# Substitutions in a nanobody against a Bacillus cereus group C1q-like protein

The surface covered by this nanobody is a patch of strands and adjoining loops on a C1q-like domain-containing protein from the Bacillus cereus group. It is largely polar and rich in threonine, with a few aliphatic and charged side chains. All structures and binding outcomes described here come from prediction, and none has been measured.

Target sequence: MNFRAEKNVAQSFTSPADIQVSYGSIIFNNGGGYSPVTNTFTAPINGIYLFSASIGFNPTLGTISTLRITIRKNLVSVASQTGTITTGGTPQLEITTIIDLLAGQTIDIQFSAAENGTLTVGSSNFFSGALLP

Starting nanobody: QVQLQESGGGLVQPGGSLRLSCTASESMSKILIMGWYRQISGKERELVARINLEGSPTDYSDSVKGRFTITRDNTKNTVYLQMNSLKRGDTAVYYCNAHGVLRYFTNTIWGQGTQVTVSS

Folding the sequences together gives this model.
Amino acid sequence: MNFRAEKNVAQSFTSPADIQVSYGSIIFNNGGGYSPVTNTFTAPINGIYLFSASIGFNPTLGTISTLRITIRKNLVSVASQTGTITTGGTPQLEITTIIDLLAGQTIDIQFSAAENGTLTVGSSNFFSGALLP
Amino acid sequence: QVQLQESGGGLVQPGGSLRLSCTASESMSKILIMGWYRQISGKERELVARINLEGSPTDYSDSVKGRFTITRDNTKNTVYLQMNSLKRGDTAVYYCNAHGVLRYFTNTIWGQGTQVTVSS
């Protein structure tokens, strides 16, 4: 049981908000747990899973912005990473955690920023997971 | 298997209100996430709202925030979408969705859809 999805559509972000991140391009989806329509992984079987996600953000004004990427289990935050940018560049934020899941439980990715902007696309912007032995 | 049936769609004038209902064929007490998605003609299906098992809304799209309210009544096996201040851009087929069914794995469970048309 494992998957990788990559972001193929830019998402506009208007602060303040918490938005679900879309990852619409399926690279592989063994066991069928990931849905690119709901942007959500559903565990096919009970187990301990590794998850990793990455997102890039291009702020509209290019000023200092605090970013947050969150892993949600059943829509409840179970891990977060915060990053701060100054000016210039396109910041990238990543998160990895191990989560115990029962079959039918869900994992998705949420984003927040202090500034308006756009979540970027490309192969560096992914959501992946794997059942551990 | 859980089956979902939407109702409450129809024709309404701009500024009007509608309430959509979605009834599950089995107890919703094991369905972790209920939601509403919509498909505007010529576009991909998009998230409108999601609500967790405890009845707390967890997501609203920016385009509906402050105008639409999702609620969930597990005793009636029904999820609702109250749509206020409707705009022409809200015209779409609205789909009920269930995600995370504890007794067995499924990717998603979708209803058949209900048409909402906002027109003067």

Residues are numbered sequentially along each chain, not by an antibody scheme. Each mutant is compared with the parent, meaning the best design up to that point. All substitutions are in the binder.

## 1. Tyr104 to Gly

Tyr104 to Gly is predicted to weaken affinity for the target. This CDR3 tyrosine has no lasting contact with the target, yet the mutant cannot be docked with confidence. The contacts do not explain the loss, and the starting design remains the parent.

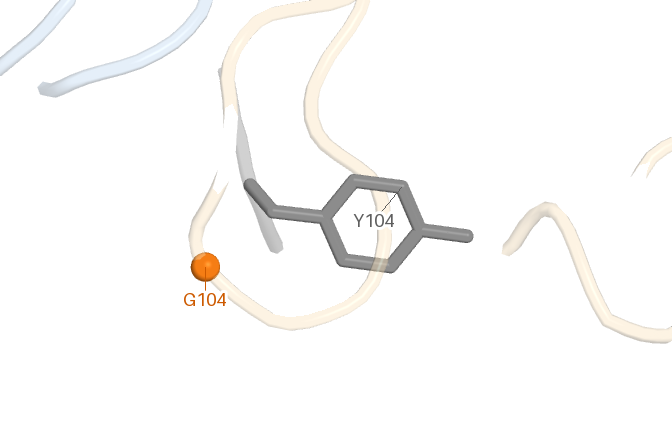
Tyr104 to Gly, with the old side chain gray and the new residue orange; target residues, blue in the close-ups, are too distant to appear here. Dashes in these pictures mark polar contacts in a single prediction; the text counts only contacts that most of the models share.

## 2. Leu32 to Gly and Pro57 to Tyr

The combination of Leu32 to Gly and Pro57 to Tyr greatly helps predicted binding. In CDR1, Leu32 rests against target Gln105, a contact that glycine gives up. In CDR2, Pro57 has no steady partner, whereas tyrosine lies against target Leu75, a good match of aromatic ring and aliphatic side chain.

Other contacts rearrange. Binder Ile33 reaches target Asn74, binder Asn52 hydrogen-bonds to that residue's backbone, and binder Asp59 comes near the like-charged target Asp108. Binder Thr58 leaves Leu75, and binder Phe105 leaves target Gly33 and Thr42. Neither substitution can be credited alone, and both pass into the new parent.

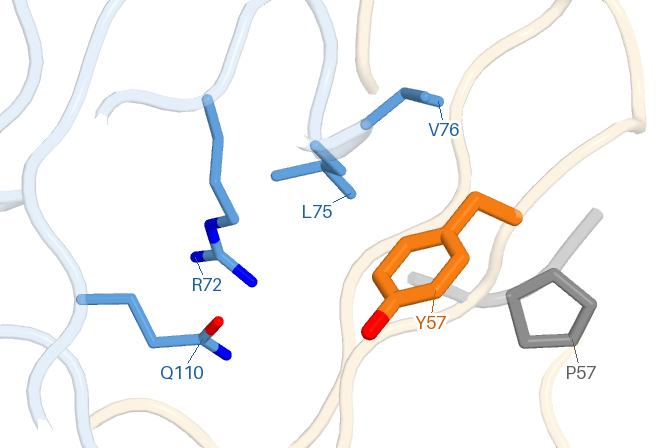
Pro57 to Tyr near target Arg72, Leu75, Val76 and Gln110, with the old binder overlaid on the new pose.

## 3. Gly32 to Leu and Arg50 to Ser

Set against the parent, the mutant with Gly32 to Leu and Arg50 to Ser is far inferior in predicted binding. It has no reliable pose. In the parent, CDR2 Arg50 forms a salt bridge with target Asp108, hydrogen-bonds to Thr40 and leans on Leu75, despite the nearby positive charge of Arg72. Serine is too short and lacks the charge to do the same, although the restored leucine may also contribute.

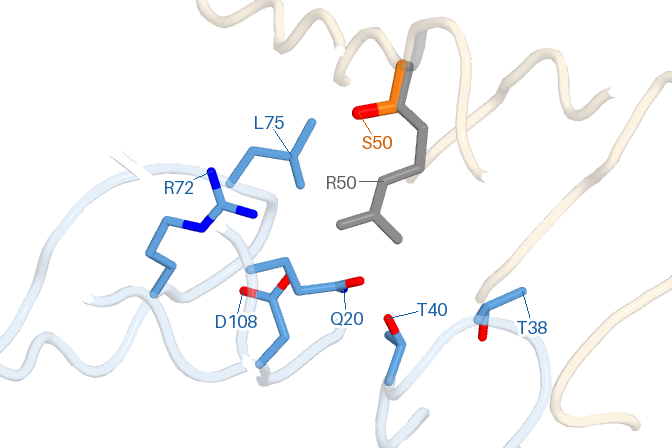
Arg50 to Ser, overlaid on the parent's pose near target Thr40, Arg72, Leu75 and Asp108.

## 4. Gly32 to Arg and Thr106 to Arg

For Gly32 to Arg with Thr106 to Arg, the model expects binding to fall sharply. In the parent, binder Gly32 has no regular partner, and CDR3 Thr106 only grazes the target's Gly32. The mutant finds no dependable placement. Long, charged side chains may be hard to accommodate here, but the two effects cannot be separated.

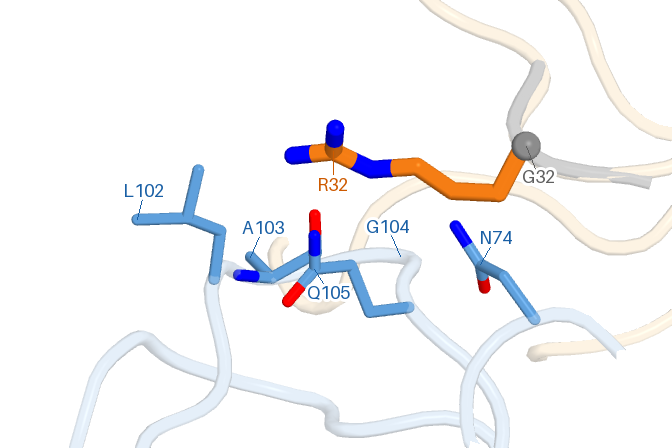
Gly32 to Arg, overlaid on the parent's pose near target Asn74, Ala103, Gly104 and Gln105.

## 5. Val101 to Ile

According to the prediction, Val101 to Ile makes the binder about as good at holding the target as before. Both side chains sit against target Ala103 from CDR3. The extra methylene appears to fit without adding anything useful, and valine is retained.

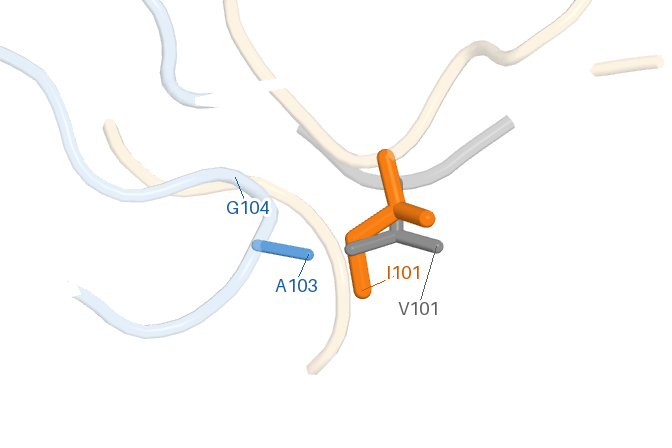
Val101 to Ile beside target Ala103 and Gly104.

## 6. Ile33 to Phe

The computed verdict on Ile33 to Phe is greatly reduced binding. CDR1 Ile33 nestles among target Asn74, Leu75 and Thr106, while the mutant has no convincing pose. Both residues are hydrophobic, so the likely problem is shape: a broad, rigid ring may not fit where the branched chain does.

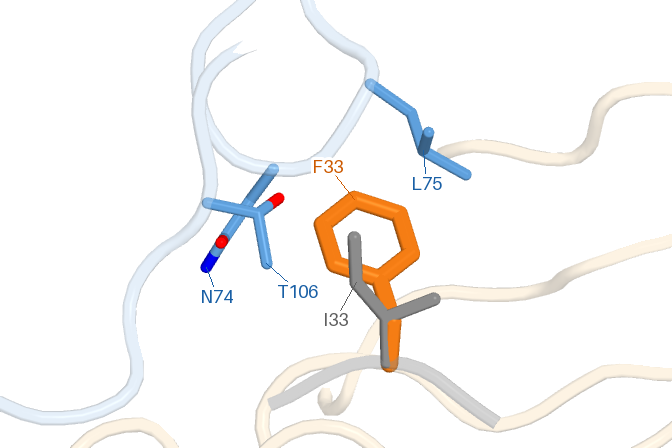
Ile33 to Phe, overlaid on the parent's pose near target Asn74, Leu75 and Thr106.

## 7. His99 to Gly

His99 to Gly is predicted to weaken affinity severely. This CDR3 histidine hydrogen-bonds to target Thr38 and Thr42 and lies against Thr38, Thr40 and Thr106. Its ring suits a threonine cluster, offering nitrogens to the hydroxyls and a flat face to the methyl groups. Glycine supplies neither, which probably explains why no trustworthy complex emerges.

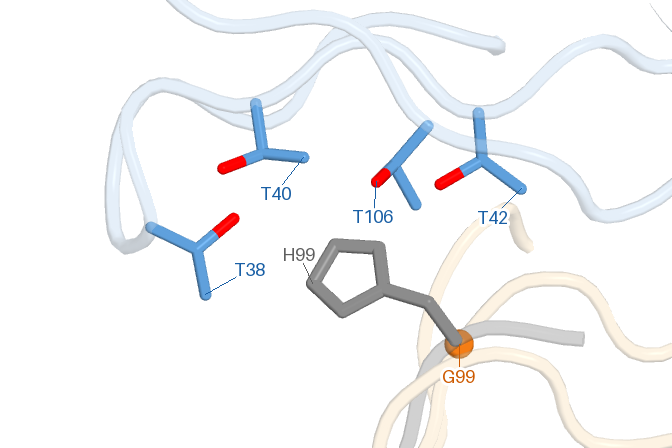
His99 to Gly, overlaid on the parent's pose near target Thr38, Thr40, Thr42 and Thr106.

## 8. Tyr104 to Gly

The Tyr104 to Gly change, now made alongside Gly32 and Tyr57, helps predicted binding. Neither tyrosine nor glycine keeps a contact with the target, so any effect is presumably indirect, perhaps through the shape of CDR3. The same substitution is harmful in the starting design, so its value depends on the surrounding sequence. Gly104 is carried into the new parent.

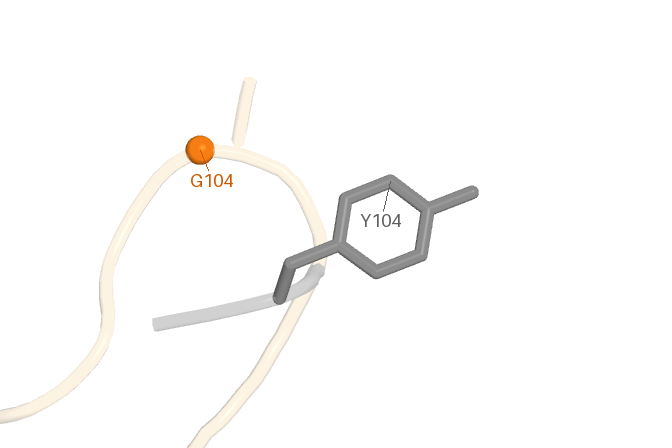
Tyr104 to Gly, with the old binder overlaid on the new pose and no target residue near enough to draw.

## 9. Lys30 to Tyr and Val101 to Ile

The mutant with Lys30 to Tyr and Val101 to Ile proves far inferior to the parent in modelled binding. CDR1 Lys30 has no persistent target contact, while Val101 now touches target Pro44 as well as Ala103. The mutant cannot be placed reliably. The earlier tolerance of isoleucine casts suspicion on Tyr30, but the parent has since changed, so the cause remains open.

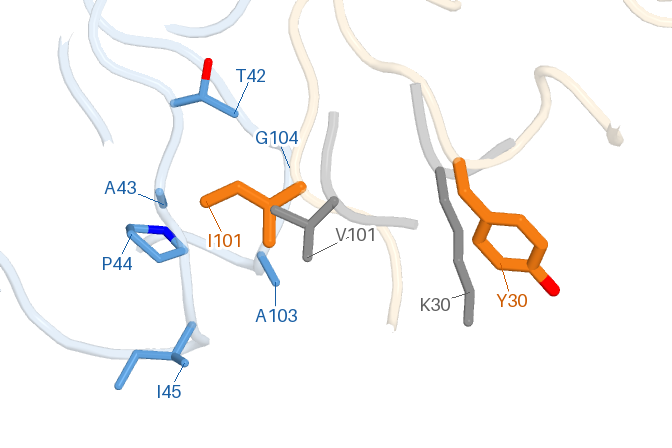
Val101 to Ile and Lys30 to Tyr, overlaid on the parent's pose near target Thr42, Pro44, Ala103 and Gly104.

## 10. Thr108 to Glu

For Thr108 to Glu, the model expects binding to hold roughly steady. CDR3 Thr108 only brushes target Ser35, whereas the longer glutamate hydrogen-bonds to Ser35 and Thr38. These bonds may merely repay the cost of taking a carboxylate out of water. The parent keeps threonine.

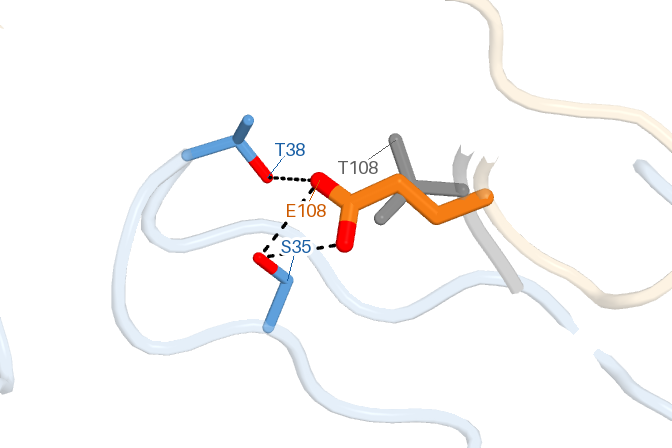
Thr108 to Glu beside target Ser35 and Thr38.

## 11. His99 to Met and Val101 to Phe

According to the prediction, His99 to Met with Val101 to Phe makes the binder much worse at holding the target. No credible pose results. Methionine cannot reproduce the histidine's hydrogen bonds to target Thr38 and Thr42, and phenylalanine adds bulk where valine meets Pro44 and Ala103. This mutant alone cannot apportion the loss.

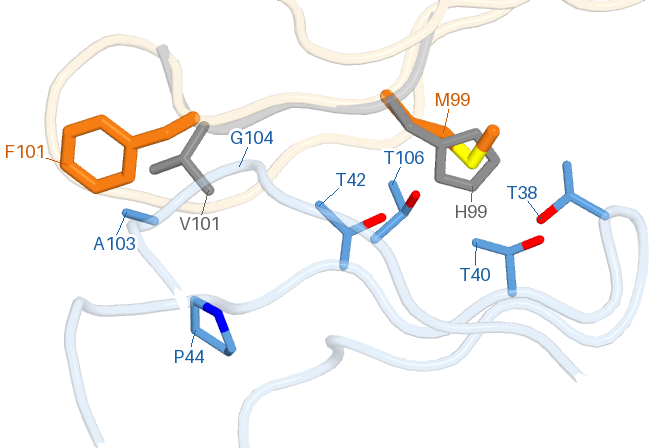
His99 to Met and Val101 to Phe near target Thr38, Thr40, Thr42, Pro44 and Ala103.

## 12. Arg50 to Thr

The predicted verdict on Arg50 to Thr is sharply reduced binding. Threonine can neither form the salt bridge to target Asp108 nor match arginine's reach toward Thr40 and Leu75, and the docking becomes uncertain. This single substitution isolates the importance of Arg50 and suggests that serine here contributes to the loss in mutant 3.

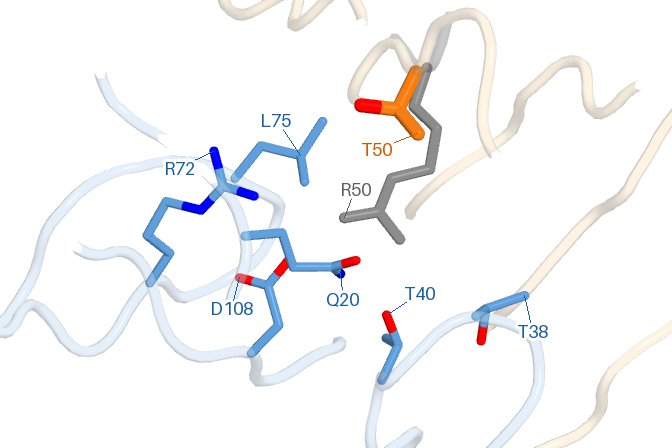
Arg50 to Thr, overlaid on the parent's pose near target Thr40, Arg72, Leu75 and Asp108.

## 13. Val101 to Phe and Thr106 to Ala

Val101 to Phe with Thr106 to Ala is expected to weaken affinity greatly. The binder still docks, but in a shifted position. Phe101 keeps valine's contact with target Pro44, leaves Ala103, and spreads over Gly32, Gly33 and Thr42. Binder Thr106 has no steady contact in the parent, whereas Ala106 touches target Gly33 and forms a backbone hydrogen bond with target Gly32.

Binder Lys30 now meets target Ala103, binder Gly32 bonds backbone to backbone with target Gly104, and binder Glu54 hydrogen-bonds to target Asn74. However, binder Ile33 loses Asn74, Tyr37 loses target Thr38, and Arg50 loses its hydrogen bond to target Thr40. The new contacts apparently fail to compensate for those displaced.

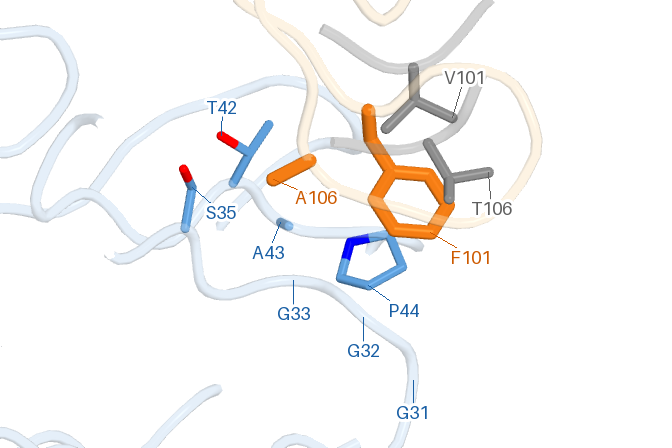
Val101 to Phe and Thr106 to Ala near target Gly32, Gly33, Thr42 and Pro44.

## 14. His99 to Met

The His99 to Met change badly hurts predicted binding. Even without Phe101, methionine leaves the binder with no well-defined pose. Since both glycine and the similarly sized methionine fare poorly, the target's threonine cluster seems to need histidine's hydrogen bonds or ring shape, beyond simple bulk.

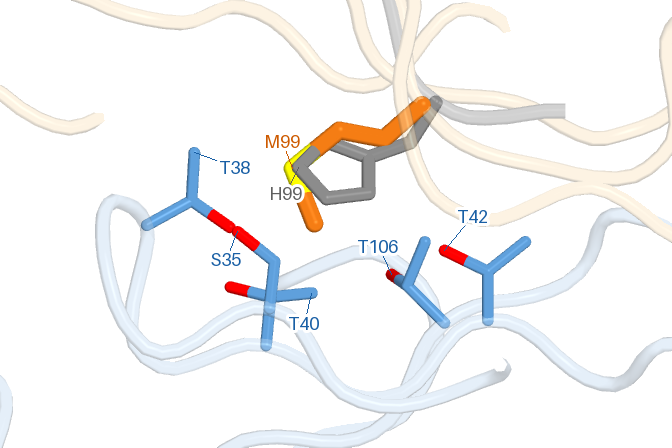
His99 to Met, overlaid on the parent's pose near target Thr38, Thr40, Thr42 and Thr106.

## 15. Ile51 to Leu and Tyr57 to Thr

Against the parent, the mutant with Ile51 to Leu and Tyr57 to Thr is far inferior in computed binding. Either residue at CDR2 position 51 only skims target Leu75. Thr57 retains the Leu75 contact and adds Val76, so the contacts do not account for the decline. The aromatic ring may cover Leu75 better, or Leu51 may disturb CDR2.

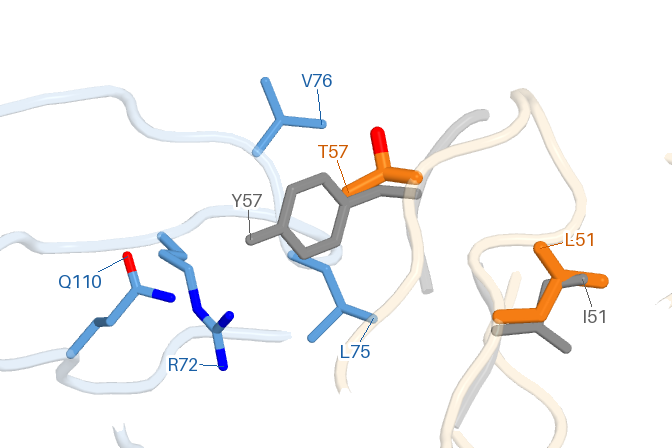
Tyr57 to Thr and Ile51 to Leu near target Arg72, Leu75, Val76 and Gln110.

## The best design and the target's preferences

The best design is mutant 8, which carries Leu32 to Gly, Pro57 to Tyr and Tyr104 to Gly. It is predicted to bind far better than the starting nanobody, with moderate confidence in the modelled interface.

Final nanobody: QVQLQESGGGLVQPGGSLRLSCTASESMSKIGIMGWYRQISGKERELVARINLEGSYTDYSDSVKGRFTITRDNTKNTVYLQMNSLKRGDTAVYYCNAHGVLRGFTNTIWGQGTQVTVSS

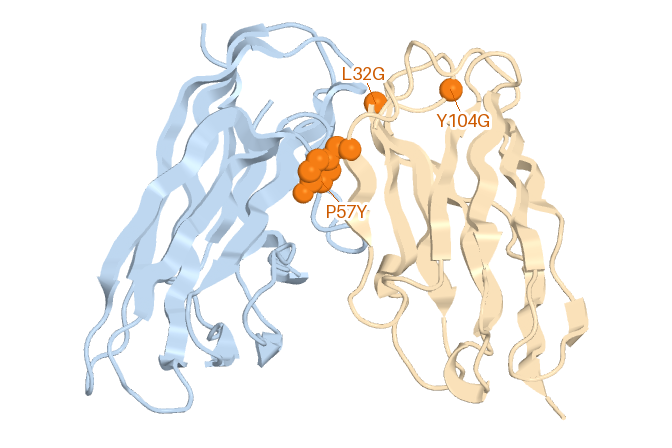
The final complex, with the target pale blue, the binder pale orange and the side chains that differ from the start shown as orange spheres.

The predictions favor a polar ring, His99, on the target's threonine cluster, and a long cation, Arg50, reaching target Asp108. Beside it, binder Asp59 pairs with target Arg72. Around target Asn74 and Leu75, they favor branched aliphatic Ile33, with Asn52 bonding to the target backbone and Tyr57 covering the leucine, although the tyrosine's benefit is never isolated.

Binder Val101 meets target Pro44 and Ala103, binder Asn107 hydrogen-bonds to target Gly32 and Thr42, and framework Tyr37, Arg45 and Trp110 cover target Val37 and Thr38. Glycine is favored at binder position 104 only alongside Gly32 and Tyr57.

The predictions argue against shortening Arg50, replacing His99 with glycine or methionine, and placing phenylalanine at binder position 33. Large side chains at binder positions 30, 32, 101 and 106 warrant caution, though the evidence comes from paired substitutions. Extra hydrogen bonds from position 108 bring no clear predicted gain, and new contacts that displace the established ones are best avoided.